# Minibinder design against an AbiEii/AbiGii family nucleotidyl transferase

The target was a nucleotidyl transferase AbiEii/AbiGii toxin family protein from Alphaproteobacteria.

Target sequence: MIPSQNIVEWSQTAPWAEQRQVEQDLIISRALVETFGDPLLASELRFRGGTALNKLHFPEPLRHSEDIDLVRTSAGAIGPILDRLRELLEPFLGPARFEQSKVAPKIRFLVPAEDGGEHPIRLKLEINTRERTAYDPVVMAPFAVENPWFSGASTIPTFSNDAGGALGEDARCESEIGD

Starting binder: NKEEAIERFIRNLERLIRALANILKRARRSPSDYKDDPDTYRRRVKQFKQVLEAAEEQLRQFEELLRELEQ

A model of the two together, with the target as the first chain:
Amino acid sequence: MIPSQNIVEWSQTAPWAEQRQVEQDLIISRALVETFGDPLLASELRFRGGTALNKLHFPEPLRHSEDIDLVRTSAGAIGPILDRLRELLEPFLGPARFEQSKVAPKIRFLVPAEDGGEHPIRLKLEINTRERTAYDPVVMAPFAVENPWFSGASTIPTFSNDAGGALGEDARCESEIGD
Amino acid sequence: NKEEAIERFIRNLERLIRALANILKRARRSPSDYKDDPDTYRRRVKQFKQVLEAAEEQLRQFEELLRELEQ
């Protein structure tokens, strides 16, 4: 359980309207550093999707997300990847719940919120095993978390078209809340 | 506007570089935070240096791109 003062401090980086959203954002941010700080996972996985755009490239998140969307870039059994994710994330997220899928296995966590409410904070990691083709080159995006609860950093492998999309996304309409 | 987007990325990278410098400084002053696993300490310091180098290189690239657009 993250102390409330650490969540409030994180709101300076992730100024979501609800404290539970700020808490979830910090949890996601730590999960990213822990995942991609691991040599196996950094070599096997790529980070993509809306959360990737908001975390890696935008100074101001456009929308809140509960999901970490990953792409597995190699062939082979997914078990070692899932086992390593469990080993790295369970210490601060609690028990992982696996959801089998041939296309996109999922790992879910239900994290007790700081406010002690009945509803846990949900986190889902989804690993797409249907690899995008090799014509999407990899970019190593720098990422860091500085917080009294957790401080750390990692370069996060993502796709170059997602990075180029981040430039286009930031240049789009500025009418959304949080800009 | 592409120029505004690049300026936002530059500000974000500068903020990130400051955070990384702080993270590295704390890691070097407090190796006891990793007392049970010295291999993890060495790996994390190396990773933090690599992240800092990547951020600095990206910053140079975006600064050059911005100069080209302002011509």

All structures and binding changes described here were computed predictions, not laboratory measurements.

## Round 1: Phe9Tyr + Leu20Phe + Arg44Leu + Gln50Asn

In the binder's first helix, Phe9 touched target His57, Ala166 and Leu167, and Leu20 touched Ala144. In the second, Arg44 grazed target Glu34 and Gln50 had no lasting partner. With these edits applied, predicted binding was sharply reduced. The variant had no reliable placement, so no single edit could be blamed.

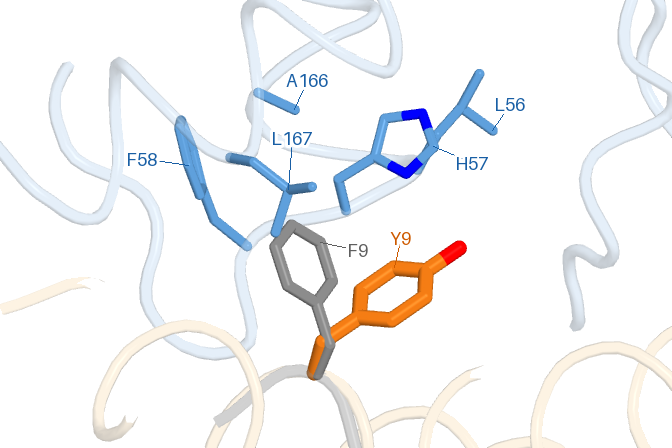
Phe9Tyr superimposed near target His57, Ala166 and Leu167, with the old side chain gray, the new one orange and target residues blue. Here and below, any dashes link polar atoms that lie close in one sampled model; the description keeps to bonds found in a majority of the models.

## Round 2: Ala55Gln

Binder Ala55, in the second helix, rested against target Pro142. Versus the parent sequence, still the starting binder, Ala55Gln was predicted to bind far worse. No dependable complex emerged, probably because glutamine needed more room than the space beside the proline ring allowed.

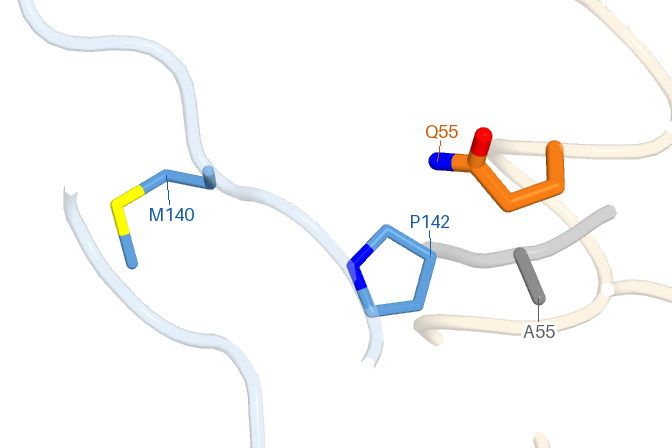
Ala55Gln beside target Met140 and Pro142.

## Round 3: Ile23Met

Binder Ile23, in the first helix, lay against target Gly152. Ile23Met gave a better predicted binder and became the parent sequence. Methionine reached target Val145, Glu146 and Ser151, suggesting that a longer, flexible nonpolar chain fitted across these strands better than branched isoleucine. The gain came even though binder Asn22 lost its hydrogen bond to Glu146 and binder Val51 left Thr155.

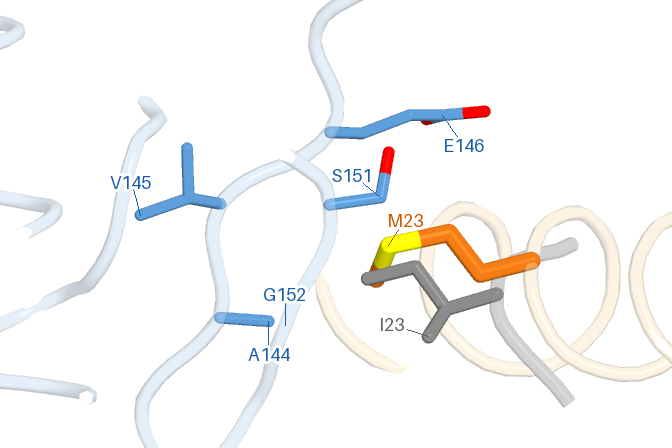
Ile23Met among target Val145, Glu146, Ser151 and Gly152.

## Round 4: Val51Ala

Binder Val51, in the second helix, sat on target Pro142, Ala153 and Ser154. After Val51Ala, the modelled complex stayed about as strong, and the edit was not kept. Alanine only brushed that patch, while binder Gln47 gained a hydrogen bond to the backbone of target Gly37, which may have offset the thinner packing.

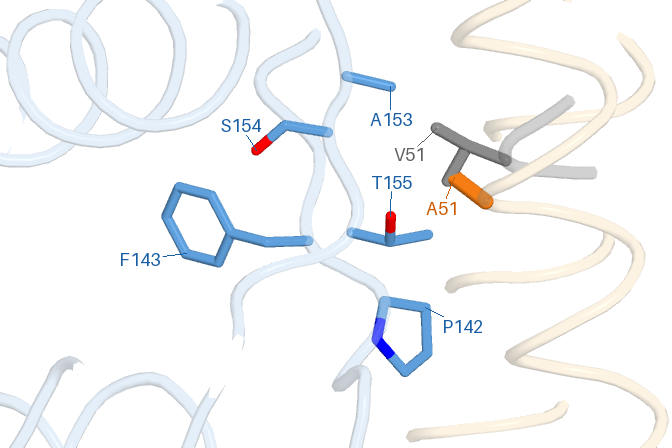
Val51Ala facing target Pro142, Ala153, Ser154 and Thr155.

## Round 5: Asn12Tyr + Leu16Val

In the first helix, binder Asn12 skimmed target Pro59, and Leu16 covered Pro142, Phe143 and Ala144. The pair brought a predicted gain in affinity and joined the parent sequence.

Tyr12 leaned on target Phe58 and hydrogen-bonded to the Pro142 backbone, bridging a loop and a strand, while Val16 retained only Pro142. The binder shifted, bringing its Leu13 to Pro142, Met23 to Gly152 and Val51 to Thr155. Tyrosine's ring and hydroxyl plausibly supplied an anchor, although the smaller valine may also have helped the helix settle.

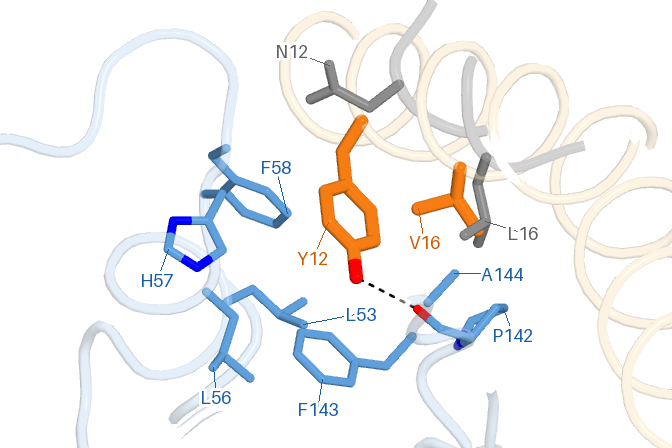
Asn12Tyr + Leu16Val near target Phe58, Pro142, Phe143 and Ala144.

## Round 6: Lys2Gln + Arg15Ile + Met23Arg + Phe62Leu

Binder Lys2 had no regular partner and Arg15 grazed target Thr13. Met23 spanned target Ala144 to Glu146, Ser151 and Gly152, while Phe62, in the second helix, met Leu167. The variant was predicted to bind much more weakly than the parent sequence.

It docked differently: Ile15 and Arg23 held nothing, Gln2 brushed target Leu40, and Leu62 moved to Pro39. A charge replacing methionine's nonpolar packing was one possible cause, but it was not tested alone.

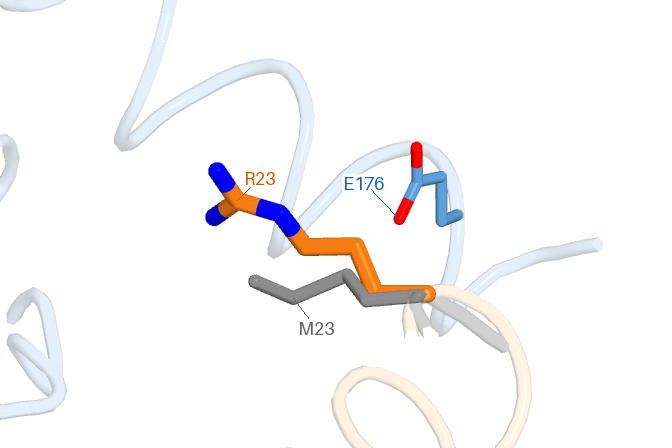
Met23Arg in superimposed designs, with target Glu176.

## Round 7: Arg8Gln + Ile17Val

In the first helix, binder Arg8 lightly touched target Pro59, and Ile17 made no sustained contact. With both edits applied, predicted binding was maintained, and neither was retained. Gln8 reached target Phe58, Val17 stayed off the interface, and binder Phe48 lost Ala153, apparently an even trade.

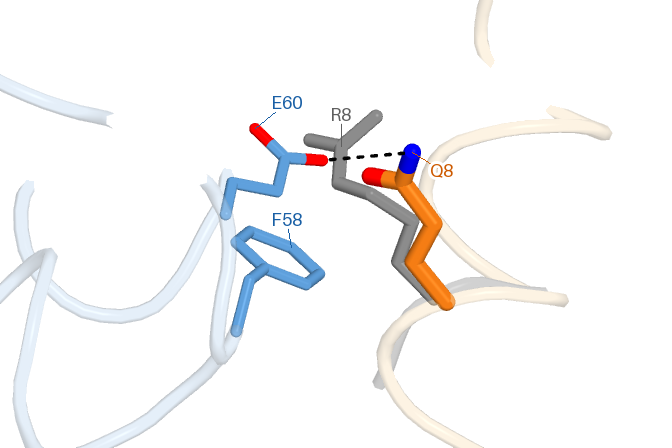
Arg8Gln near target Phe58 and Glu60.

## Round 8: Arg26Tyr + Phe48Gln

Binder Arg26, in the first helix, formed a salt bridge with target Glu146. Phe48, in the second, lay over Ser151, Gly152 and Ala153. Versus the parent sequence, the variant was expected to bind far worse, and it found no convincing position. Either losing the charge pair or removing a flat ring from these small strand residues could have been responsible.

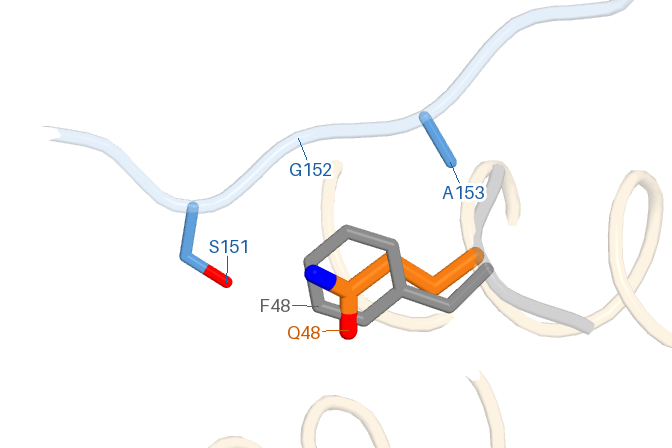
Phe48Gln superimposed over target Ser151, Gly152 and Ala153.

## Round 9: Lys2Glu + Tyr12Phe + Leu20Ala + Phe62Ile

Binder Lys2 was unengaged, Tyr12 linked target Phe58 to the Pro142 backbone, Leu20 met Ala144, and Phe62 met Leu167. The result was a much worse predicted binder, with no trustworthy placement. The edits removed tyrosine's hydrogen-bonding hydroxyl and shrank nonpolar side chains together, so their costs could not be separated.

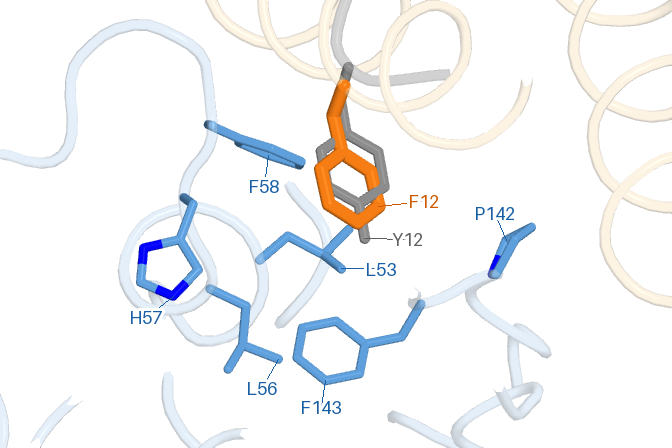
Tyr12Phe superimposed near target Leu56, Phe58 and Pro142.

## Round 10: Tyr12Ala

This edit changed only binder Tyr12, the bridge between target Phe58 and Pro142. Owing to Tyr12Ala, the modelled complex weakened greatly. Alanine held no contact and the binder shifted, its Arg44 and Phe48 both losing target Ser151. Tyrosine therefore seemed to position the whole binder, including the second helix.

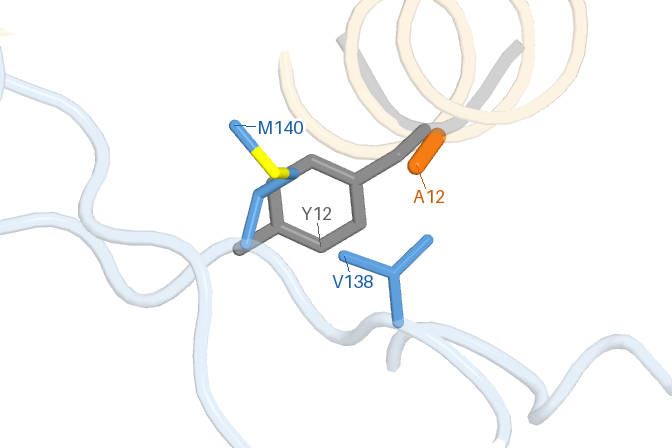
Tyr12Ala in superimposed designs, with target Val138 and Met140.

## Round 11: Ala55Val

Binder Ala55 still rested on target Pro142. The prediction for Ala55Val was a large loss in affinity. Valine kept the proline contact, but binder Val16 lost it. Taken with Ala55Gln, this suggested a size limit, with even modest nonpolar bulk propping the helices away from the target.

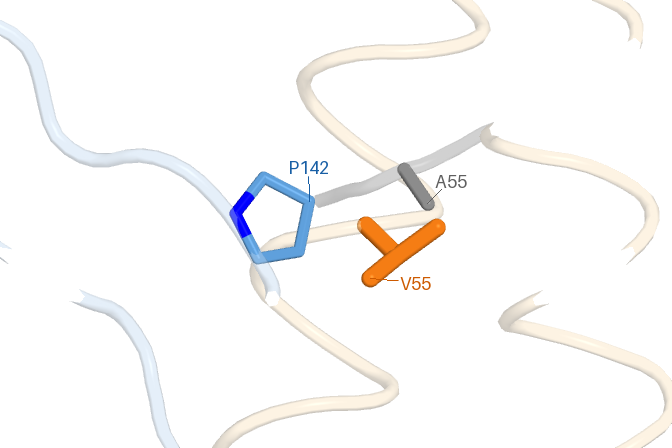
Ala55Val against target Pro142.

## Round 12: Lys2Arg + Ala5Met + Phe9Met + Ala54Val

Binder Lys2 and Ala5 had no steady partners, Phe9 touched target Leu167, and Ala54 skimmed Pro142 and Thr155. The variant and the parent sequence were predicted to bind about equally, so the parent stayed.

Arg2 met target Asp170 and Ala171 and formed a salt bridge with Glu174, while Val54 pressed closer to Pro142 and Thr155. Neither new methionine engaged, binder Met23 lost Gly152, and Phe48 lost Ser151. The gains and losses may have cancelled.

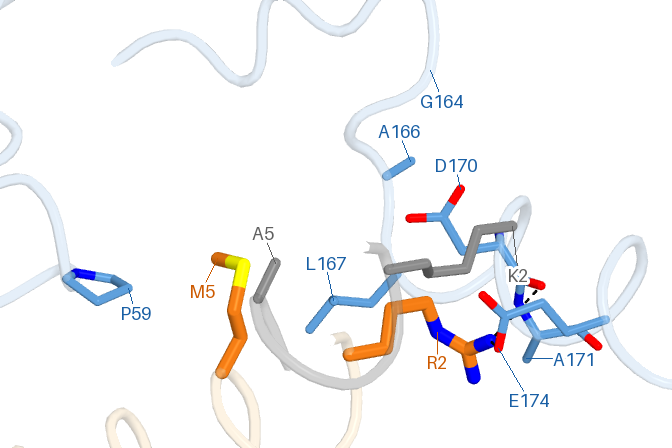
Lys2Arg + Ala5Met near target Leu167, Asp170, Ala171 and Glu174.

## Round 13: Arg8Gln + Phe9Arg + Ala27Thr + Arg28Ile

All these edits lay in the first helix. Binder Arg8 grazed target Pro59 and Phe9 touched Leu167, while Ala27 and Arg28 were off the interface. With the edits applied, predicted binding was enhanced, and the set entered the parent sequence.

Gln8 settled against target Phe58 and Pro59, and Arg9 lay along His57 and hydrogen-bonded to it. Thr27 and Ile28 remained unengaged. Binder Arg44 gained a hydrogen bond to Ser151, while Met23 lost Gly152 and Phe48 lost Ser151. A long hydrogen-bond donor plausibly suited the histidine's loop, but Phe9Arg was never isolated.

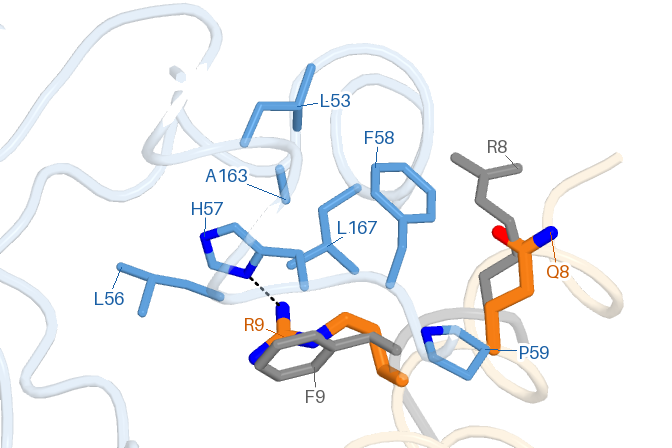
Phe9Arg + Arg8Gln near target His57, Phe58 and Pro59.

## Round 14: Gln8Asn + Arg15Met + Met23Lys + Ala55Leu

Binder Gln8 touched target Phe58 and Pro59, and Arg15 hydrogen-bonded to the Pro59 backbone. Met23 covered Val145, Glu146 and Ser151, and Ala55 met Pro142. Versus the parent sequence, the variant was predicted to bind far worse, and no credible complex formed. Given the earlier single edits at position 55, leucine's bulk was a likely contributor, though the other changes may have added to the loss.

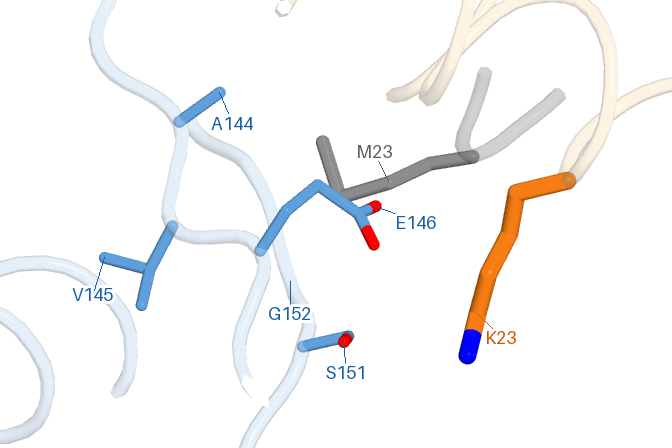
Met23Lys near target Val145, Glu146 and Ser151.

## Round 15: Leu65Phe

Binder Leu65, late in the second helix, had no persistent target contact. Leu65Phe made no real change in predicted binding and was dropped. The ring reached target Leu167, but extra packing at this edge apparently added little.

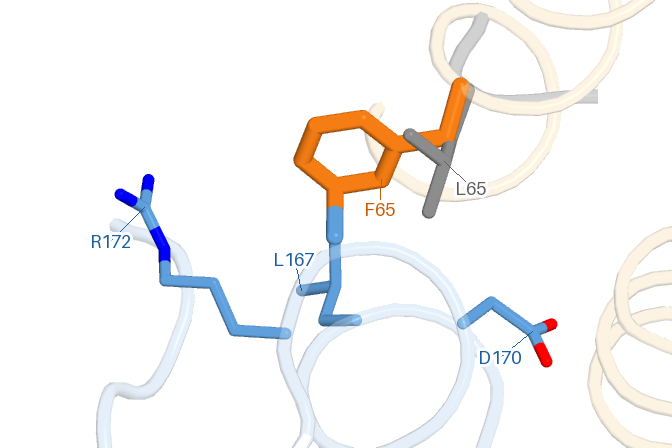
Leu65Phe near target Leu167, Asp170 and Arg172.

## Round 16: Arg9Lys + Val51Ile + Leu65Trp + Glu68Gln

Binder Arg9 hydrogen-bonded to target His57, Val51 covered Pro142 and Ala153 to Thr155, and Leu65 and Glu68 were unengaged. After these edits, the modelled complex held about as well as before, and the parent sequence remained.

Lys9 kept the His57 bond and added one to the target Leu56 backbone. Ile51 covered the same patch as valine, while Trp65 and Gln68 found no partners. Binder Met23 regained Gly152, but Leu20 lost Ala144 and Arg44 lost its new Ser151 bond. The conservative swaps at positions 9 and 51 seemed to preserve their roles.

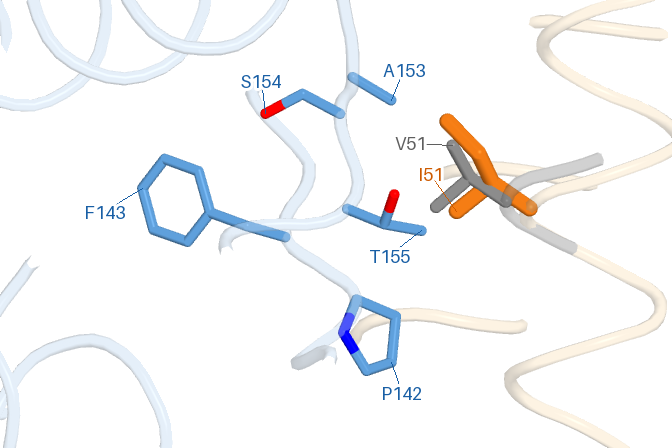
Val51Ile facing target Pro142, Ala153, Ser154 and Thr155.

## Round 17: Gln8Arg

Binder Gln8 lay against target Phe58 and Pro59. The variant restoring arginine was predicted to bind about the same as the parent sequence and was not adopted. Arg8 kept only Phe58, and binder Leu20 picked up Ala153. This suggested that the gain in round 13 did not depend on glutamine here.

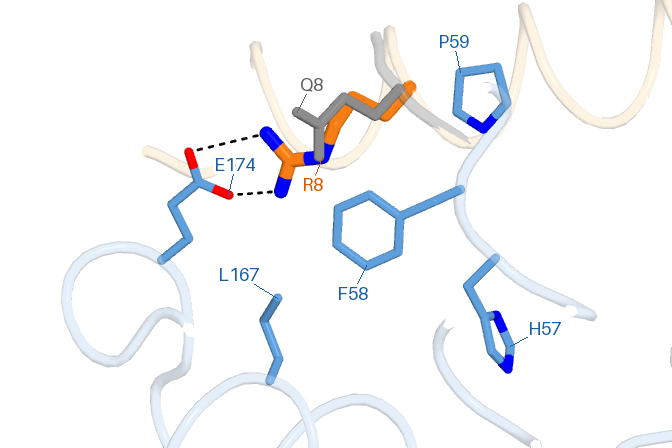
Gln8Arg near target Phe58 and Pro59.

## Final design

The best design came from round 13 and carried Arg8Gln + Phe9Arg + Asn12Tyr + Leu16Val + Ile23Met + Ala27Thr + Arg28Ile. It was predicted to bind far better than the starting binder, with a confidently modelled interface.

Final sequence: NKEEAIEQRIRYLERVIRALANMLKRTIRSPSDYKDDPDTYRRRVKQFKQVLEAAEEQLRQFEELLRELEQ

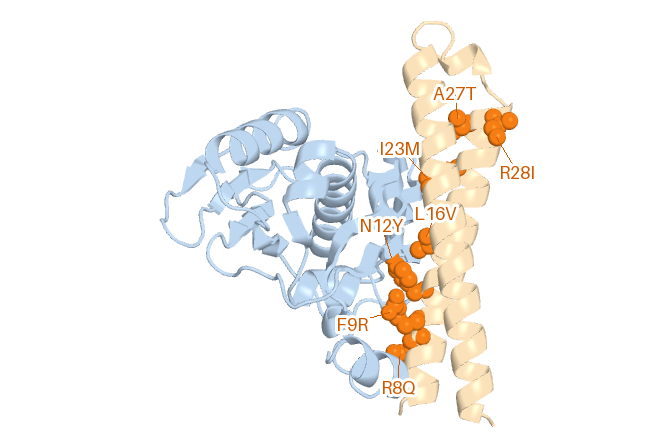
The final complex, with the target pale blue, the binder pale orange and side chains that differ from the start as orange spheres.

## What the predictions favored

The predictions favored a close fit around target Pro142, made by binder Leu13, Val16, Val51, Ala55 and Gln58. Position 55 needed to stay small, whereas position 51 tolerated alanine or, alongside other edits, isoleucine. Tyr12 was the clearest anchor, setting its ring against target Leu56 and Phe58 and hydrogen-bonding to the Lys55 and Pro142 backbones.

Along the target's strands, flexible nonpolar methionine was preferred at binder position 23, supported by Leu20 on Ala144 and the Phe48 ring over Gly152 and Ala153. The target loop from His57 to Pro59 accommodated long donors: arginine or lysine at binder position 9, and Arg15.

The clearest things to avoid were enlarging Ala55 and truncating Tyr12. Charges at position 23 and replacements of Leu20, Phe48 or Phe62 appeared only in poorly performing combinations, so they remained suspect rather than individually tested. Extra edge contacts from positions 2 and 65 brought no predicted gain.